# Reading an antibody interface with RimP

The target is ribosome maturation factor RimP from Bacteroidota: MLSKELLKEWVNEVLENTDRFLVDIAIKNDDLILVFLDSDTSLNIDHCVEVSRHIESKLNRDEEDYELRVSSSGLDHPLSLPRQYVKNIGRSIRLELNDGSSHLGKIISADEQQVTIVEIVEKKRNKIKQQETAGELTVAYSDIKEGWPVISFN

The starting antibody Fv, numbered sequentially along each chain: VH: QVQLQQSGPRLVRPSQTLSLTCAISGDSITSSRIYWSWIRQSPSRGLEWLGRTSYSSSWYNDYAVSVKSRITVNPDTSRNQFTLQLNSVTPEDTALYYCARTGKIYNFYYFDYWGQGTLVTVSS VL: QSALTQPASVSGSPGQSITISCTGTSSDVGVSYIVSWYQQHPDKAPKVLLYDNSKRASGVSSRFSGSKSGNTASLTISGLQAEDQADYHCSSTTLDINIVFGGGTKLTVL

Folding the sequences together gives this model.
Amino acid sequence: MLSKELLKEWVNEVLENTDRFLVDIAIKNDDLILVFLDSDTSLNIDHCVEVSRHIESKLNRDEEDYELRVSSSGLDHPLSLPRQYVKNIGRSIRLELNDGSSHLGKIISADEQQVTIVEIVEKKRNKIKQQETAGELTVAYSDIKEGWPVISFN
Amino acid sequence: QVQLQQSGPRLVRPSQTLSLTCAISGDSITSSRIYWSWIRQSPSRGLEWLGRTSYSSSWYNDYAVSVKSRITVNPDTSRNQFTLQLNSVTPEDTALYYCARTGKIYNFYYFDYWGQGTLVTVSS
Amino acid sequence: QSALTQPASVSGSPGQSITISCTGTSSDVGVSYIVSWYQQHPDKAPKVLLYDNSKRASGVSSRFSGSKSGNTASLTISGLQAEDQADYHCSSTTLDINIVFGGGTKLTVL
């Protein structure tokens, strides 16, 4: 039977000597398989198809009815791995912490245990709202409920 | 021999719901590894995939981001057909609407049989 | 702007060979880029010609062939005939599993 552990093994056979990594696998109703990938540099469709081909080569399509989707994690998925936080150093992120607080900031450092941001807050200056930096905040990944990449136009 | 026959009204007022039906012959709406899509075509946007429905052990729906908040695709296994519902239409939804049978190769979809097309005009 | 770029028009004389290109416009489309091609006559629904870059759909003449080089797929029509005058569309999937079409190419047979 198809399992997340077996799928993870097959995916990692393709990724092990690359800068690409598995973000998550979801199996829905035993027949929809979602595989999310990311890369330290850039991910393209060829990388997703390579993983898709490998998984398909392991499955017996005649005996198993499934749909396989291999894609990037994109902006529609929270950051879930320390490696993704490291990749996003210099970019803005919204952190929702387990204590219910929410923080917007630019990542200035990250390692295997924690991430540090410089918080960005909205303040009024001369009756005009603008974003300003606040202090540094260091958060262990274990204290983060969800981290979301933020598109910034400034 | 697969054939797709479309039906539904050709004139819809703004803010109303556009509703079209696609009847399938020569295949089953529950066929394994087959998807059933709606696609539209307009001079300003060209061909635009709107969404699909498919059956495995469950029904799955996938919709284009541009219409996701307003679209529903409903399968009907007893009649071997599927419908498009697009809510809150505006004149920008005026287009030639097609249903299509959809196959998949890895990450890629293709449309091997198309309905005859229904020109839907949205005007006040 | 479409993620797939096609020339707006091409023309050729009967008997000639012509090629229509379909180029991915972003890094979302790469070497394993798989394209399907559709022919559309005026007032008619599109009809699949090729899928999986080069596989002909049932009943499609061997005059239609497909190839891919880098981020560009090509449809070639050999032995051009008057009935080939139509619009031609390419389609593929983006990195985030969104289905896209090129802008279409009007082929005129002179």

All structures and binding effects here are computed predictions, not experimental measurements.

## The CDR3 loops and heavy CDR-H1 and CDR-H2

Is binding to the target preserved in the heavy N107->W mutant?

Result: No, predicted binding is greatly reduced. In CDR-H3, heavy N107 hydrogen-bonds to the backbone of target V70. Tryptophan leaves no reliable bound structure, perhaps because it is too bulky. The parent sequence, meaning the best design so far, stays unchanged.

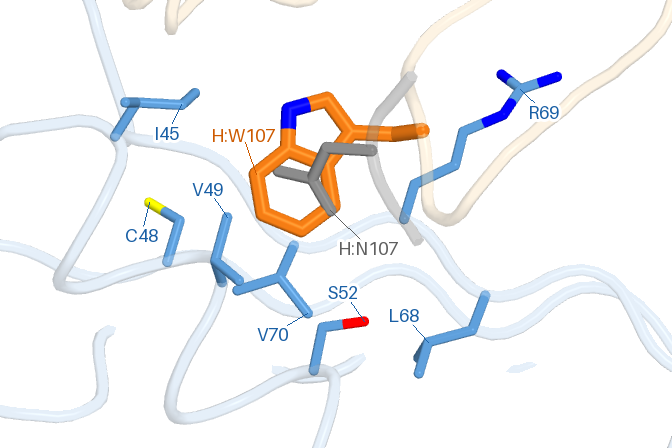
Heavy N107->W near target V49, S52 and V70, with the old side chain gray, the new one orange and target residues blue. These views use one predicted model apiece and draw its polar contacts as dashes; the description keeps to bonds found in a majority of the models.

Does heavy Y106->D weaken or strengthen binding?

Result: Neither; predicted binding is about steady. Heavy Y106 rests against target helix residues R53 and E56, whereas aspartate forms a salt bridge with R53. That bridge and new ones elsewhere may offset the lost packing. The parent sequence keeps tyrosine.

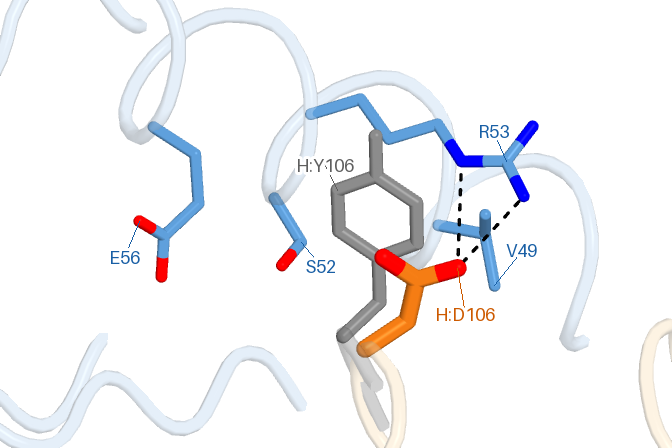
Heavy Y106->D with target R53 and E56.

What happens to binding in the light T94->W mutant?

Result: It likely goes down. In CDR-L3, light T94 only grazes target I45, and the mutant cannot be placed with confidence. So slight a contact does not explain the loss. The edit is dropped.

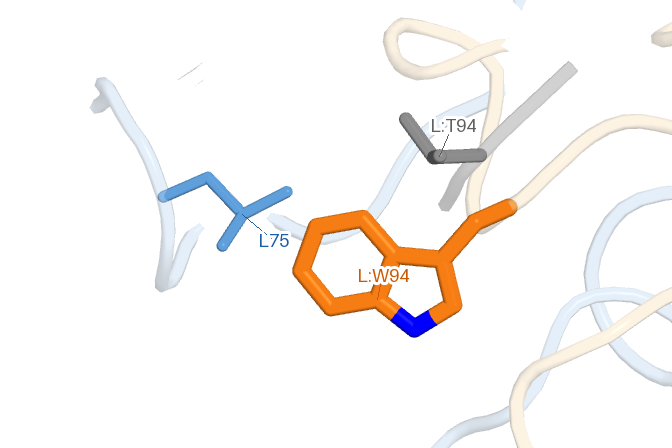
Light T94->W with target L75.

Is binding preserved with heavy Y60->A and heavy F108->Y together?

Result: No, modelled binding is reduced. Heavy Y60 in CDR-H2 hydrogen-bonds to target N29, D31 and the K28 backbone, while heavy F108 covers target I45 and V49. The mutant's placement is uncertain. Either removing those bonds or bringing a hydroxyl to a nonpolar patch could be responsible, and neither edit is kept.

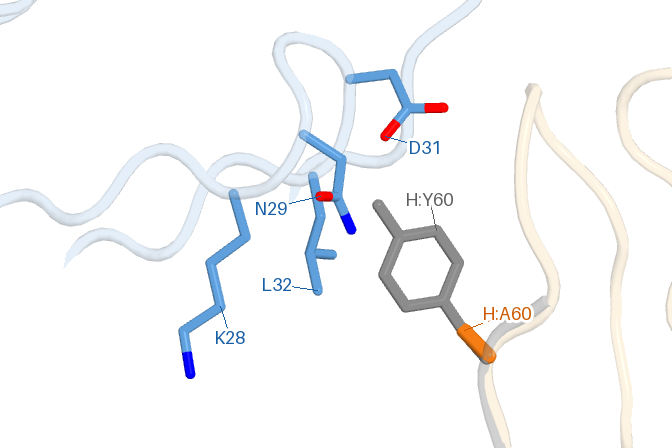
Heavy Y60->A, overlaid on the parent's pose, with target K28, N29, D31 and L32.

Does pairing heavy N107->Q with light I99->T weaken or strengthen binding?

Result: It weakens predicted binding. No dependable pose emerges. The longer glutamine may misalign the hydrogen bond to target V70, but light I99, despite lacking a stable target contact, could matter for loop shape. Both edits are discarded.

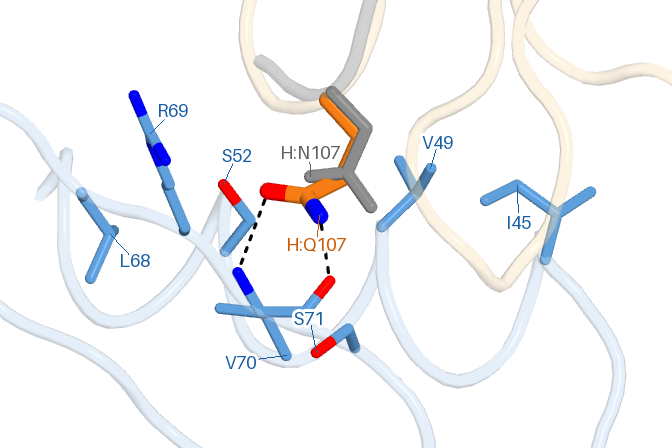
Heavy N107->Q with target L68, R69 and V70.

What happens to binding with heavy Y35->H and heavy S54->Y?

Result: It likely stays put. In CDR-H1, histidine preserves heavy Y35's hydrogen bond to target E67 but loses its packing. Heavy Y54 lies against E67, which serine only brushes, and hydrogen-bonds to target R69. The changes may cancel, and the parent sequence stands.

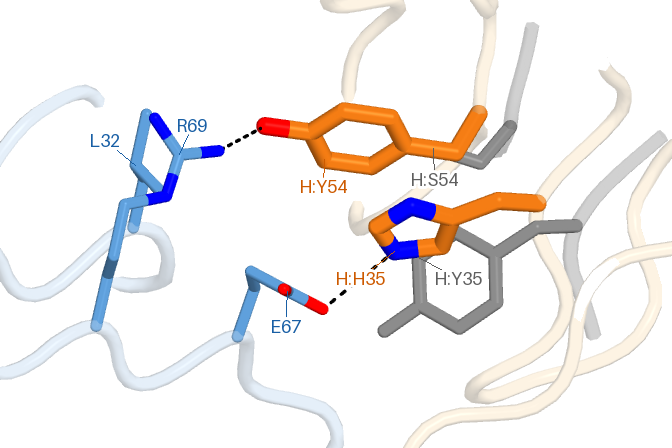
Heavy Y35->H and S54->Y with target L32, E67 and R69.

## CDR-H3 and the light-chain loops

Is binding preserved in the heavy Y106->R mutant?

Result: No, it is predicted to fall. Arginine replaces the ring lying on target R53 and E56, and the complex becomes uncertain. Repulsion from R53 is plausible, since aspartate is tolerated here. Tyrosine stays.

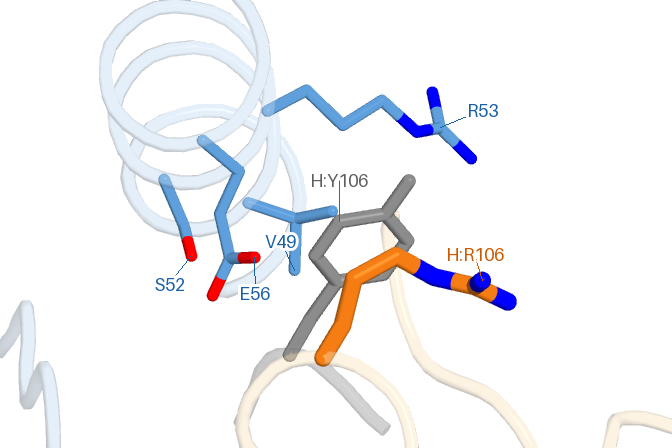
Heavy Y106->R, overlaid on the parent's pose, with target R53 and E56.

Does combining heavy K104->H with light T94->Y weaken or strengthen binding?

Result: It sharply weakens modelled binding. Heavy K104 hydrogen-bonds to the backbone of target L68, and light T94 skims target I45. Without a trustworthy mutant structure the cause is unclear, although a ring at light 94 again accompanies a loss. Neither edit is retained.

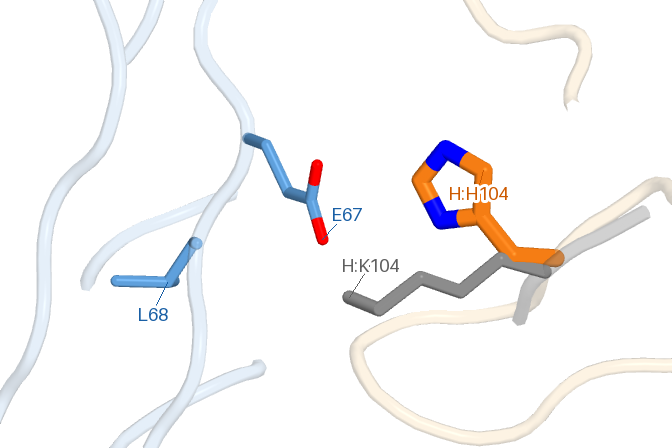
Heavy K104->H with target E67 and L68.

What happens to binding in the light T93->M mutant?

Result: It likely changes little. Both side chains make only glancing contact with target I45. Elsewhere, heavy K104 gains a salt bridge to target E67, while heavy Y60 loses its bond to target K28. The edit is not adopted.

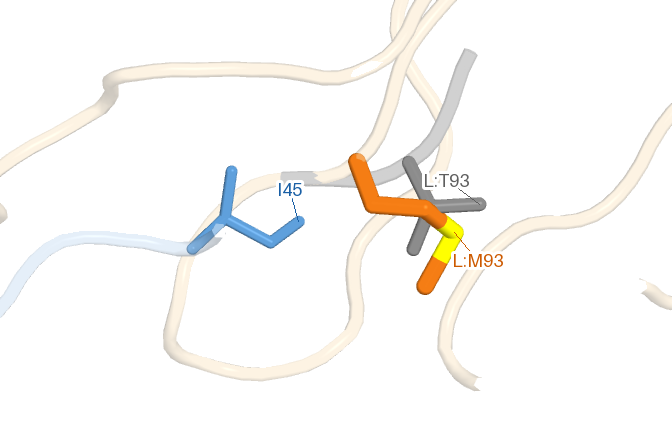
Light T93->M with target I45.

Is binding preserved with light S27->T and light L95->Y?

Result: No, computed binding is reduced. Light S27 sits at the fringe of target N44 and I45, while light L95 nestles against both and target S72. The mutant has no convincing pose. Tyrosine may crowd this site, but the edits are not separated, and both are dropped.

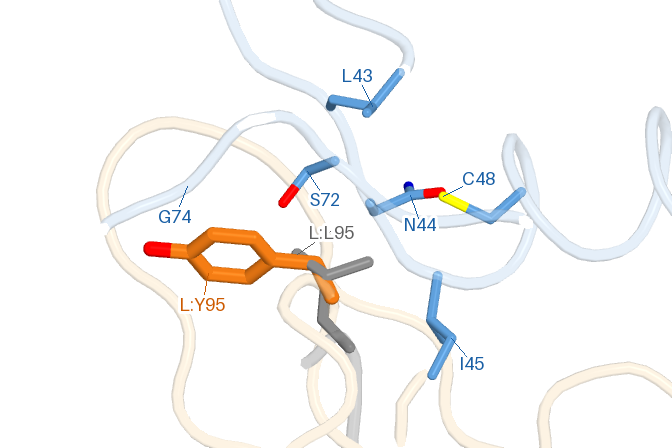
Light L95->Y with target N44, I45 and S72.

Does heavy N107->W plus heavy F108->I weaken or strengthen binding?

Result: It greatly weakens predicted binding. The original residues engage the target's V70 backbone and I45/V49 patch, respectively; their replacements cannot be positioned reliably. Tryptophan alone also brings a large loss, so this says little about isoleucine. The parent sequence is unchanged.

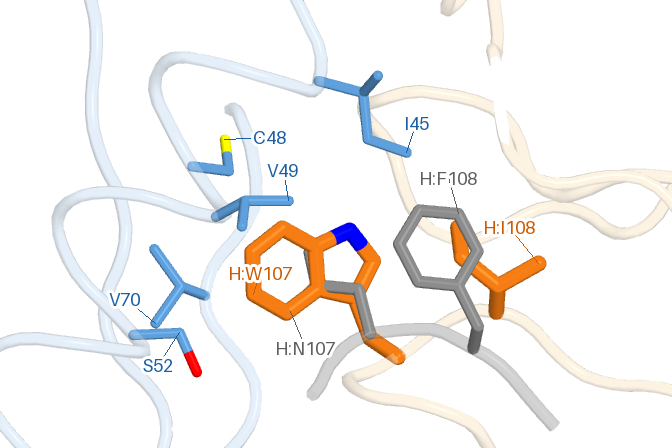
Heavy N107->W and F108->I with target I45, V49 and V70.

## CDR-H2 and the target's acidic patch

What happens to binding in the heavy S56->R mutant?

Result: It likely goes up. Serine scarcely reaches target D31 and D65. Arginine forms salt bridges with target D31 and E67, hydrogen-bonds to the D31 backbone and lies along D65 and Y66. Its length and positive charge appear to suit this acidic cluster. The mutant becomes the parent sequence.

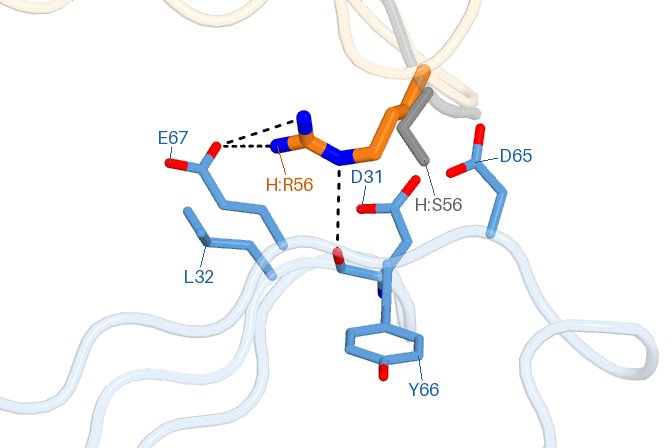
Heavy S56->R with target D31, D65, Y66 and E67.

## Loops facing the target's helix and adjacent strand

Is binding preserved with heavy K104->R and light L95->G?

Result: No, it is expected to drop. Arginine keeps the bond to target L68 and adds a salt bridge to target E67. Glycine retains backbone bonding to target S72 but loses leucine's packing against target L43, N44 and I45. That loss may matter most, though several heavy-chain contacts also disappear. Neither edit carries forward.

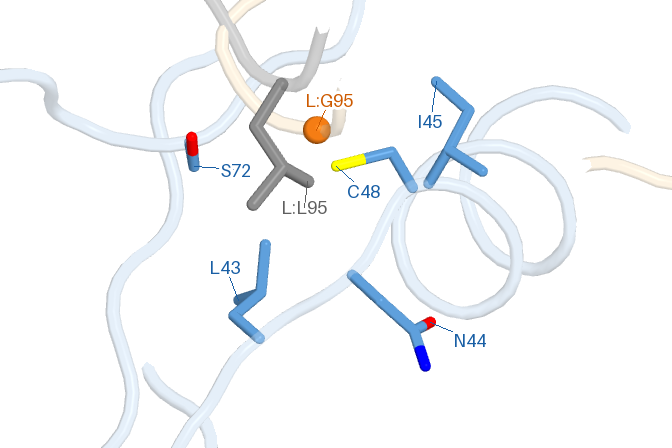
Light L95->G with target L43, N44, I45 and S72.

Does heavy N107->L weaken or strengthen binding?

Result: Neither; modelled binding holds about level. Leucine gives up the hydrogen bond to target V70 but fits against target C48, V49, S52, R69 and V70. Packing apparently compensates when the side chain stays near asparagine's size. The parent sequence keeps asparagine.

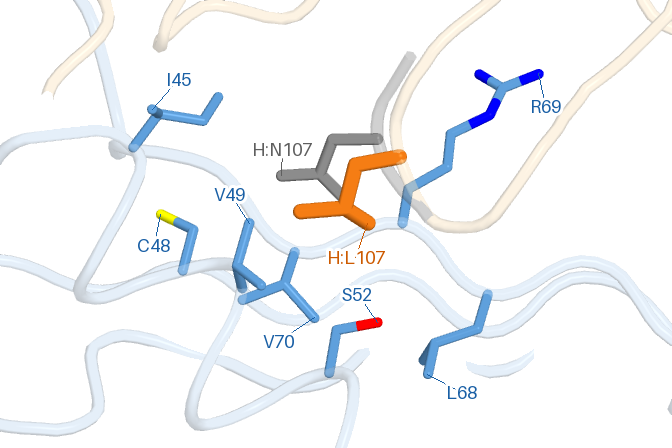
Heavy N107->L with target C48, V49, S52 and V70.

What happens to binding with heavy K104->F and light G30->W?

Result: It likely declines. Phenylalanine loses lysine's contact with target E67 and its bond to target L68. Light G30 hardly meets target I45, whereas tryptophan touches target N44 and hydrogen-bonds to the L43 backbone. These gains seem insufficient against the lost lysine contacts and reduced packing at target V49. Both edits are set aside.

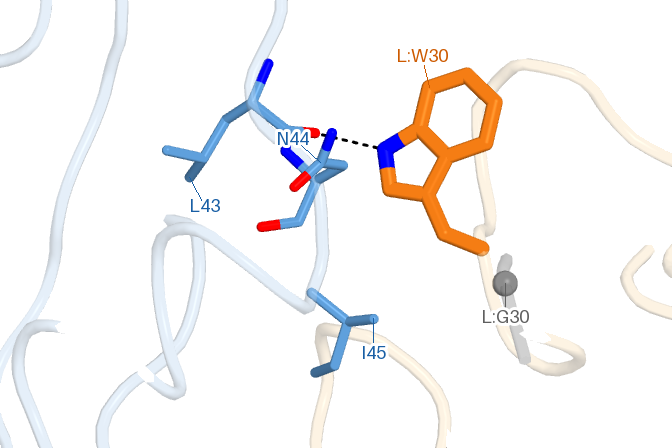
Light G30->W with target L43, N44 and I45.

Is binding preserved with heavy S54->F and light Y33->I?

Result: Preserved and improved, by prediction. Heavy S54 has no lasting target contact, while phenylalanine leans on target E67. Isoleucine gives up light Y33's packing against target D46 and V49 and its hydrogen bond to target R53. Heavy R56 and K104 gain salt bridges to target D65 and E67, respectively. Neither edit can be credited alone, and both join the parent sequence.

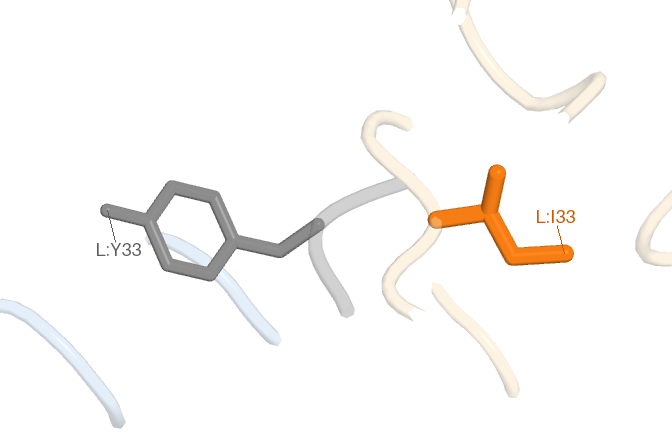
Light Y33->I, with the old binder overlaid on the new pose and no target residue near enough to draw.

Does heavy F108->V weaken or strengthen binding?

Result: It strengthens predicted binding. Valine keeps phenylalanine's contact with target I45 but not V49. Meanwhile, heavy Y106, heavy N107 and light I34 gain packing against target S52, C48 and I45, respectively. The smaller side chain may let its neighbours settle closer to the helix. The edit is kept.

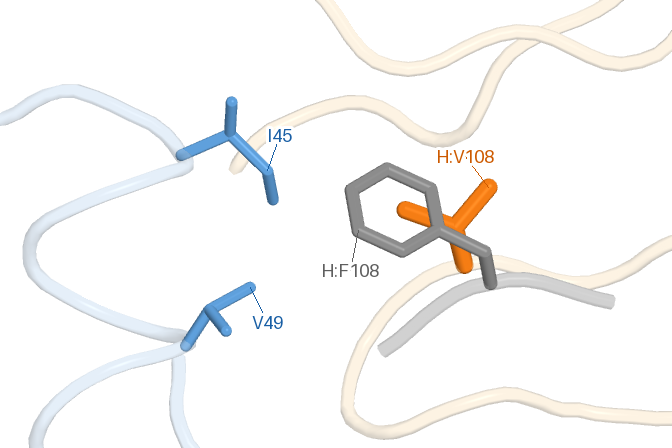
Heavy F108->V with target I45 and V49.

## The whole interface

The best design combines heavy S54->F, S56->R and F108->V with light Y33->I. It is predicted to bind far better than the start, with moderate confidence in the modelled interface.

Its sequence: VH: QVQLQQSGPRLVRPSQTLSLTCAISGDSITSSRIYWSWIRQSPSRGLEWLGRTFYRSSWYNDYAVSVKSRITVNPDTSRNQFTLQLNSVTPEDTALYYCARTGKIYNVYYFDYWGQGTLVTVSS VL: QSALTQPASVSGSPGQSITISCTGTSSDVGVSIIVSWYQQHPDKAPKVLLYDNSKRASGVSSRFSGSKSGNTASLTISGLQAEDQADYHCSSTTLDINIVFGGGTKLTVL

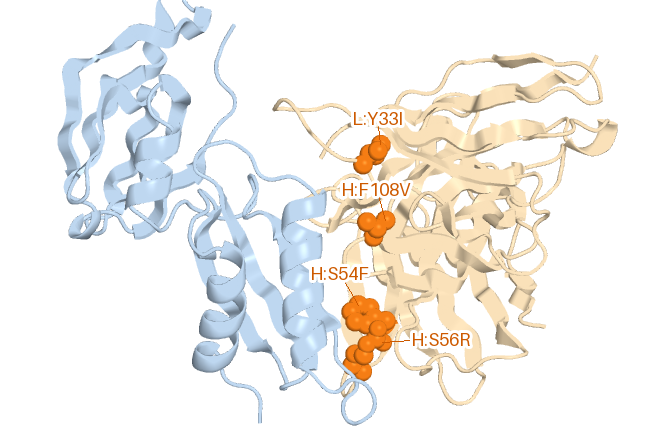
The final complex, with the target pale blue, the binder pale orange and side chains that differ from the start as orange spheres.

At the target's acidic patch of D31, D65 and E67, the predictions favor a long, positive side chain at heavy 56. Heavy F54, Y35, Y109 and K104 also converge on target E67, although F54 is favored only as part of a pair with light I33. Heavy Y60 supplies hydrogen bonds to target N29 and D31, while heavy K104 and N107 bond to the target's strand backbone.

Along the target helix, the predictions favor modest size: valine at heavy 108, asparagine or leucine at heavy 107, and probably leucine at light 95. Heavy 106, facing target R53, accepts tyrosine or aspartate.

The predictions argue against tryptophan at heavy 107 or light 94, and against arginine at heavy 106. Less certainly, because the evidence comes from paired edits, they also disfavor rings at heavy 104, alanine at heavy 60, and glycine or tyrosine at light 95.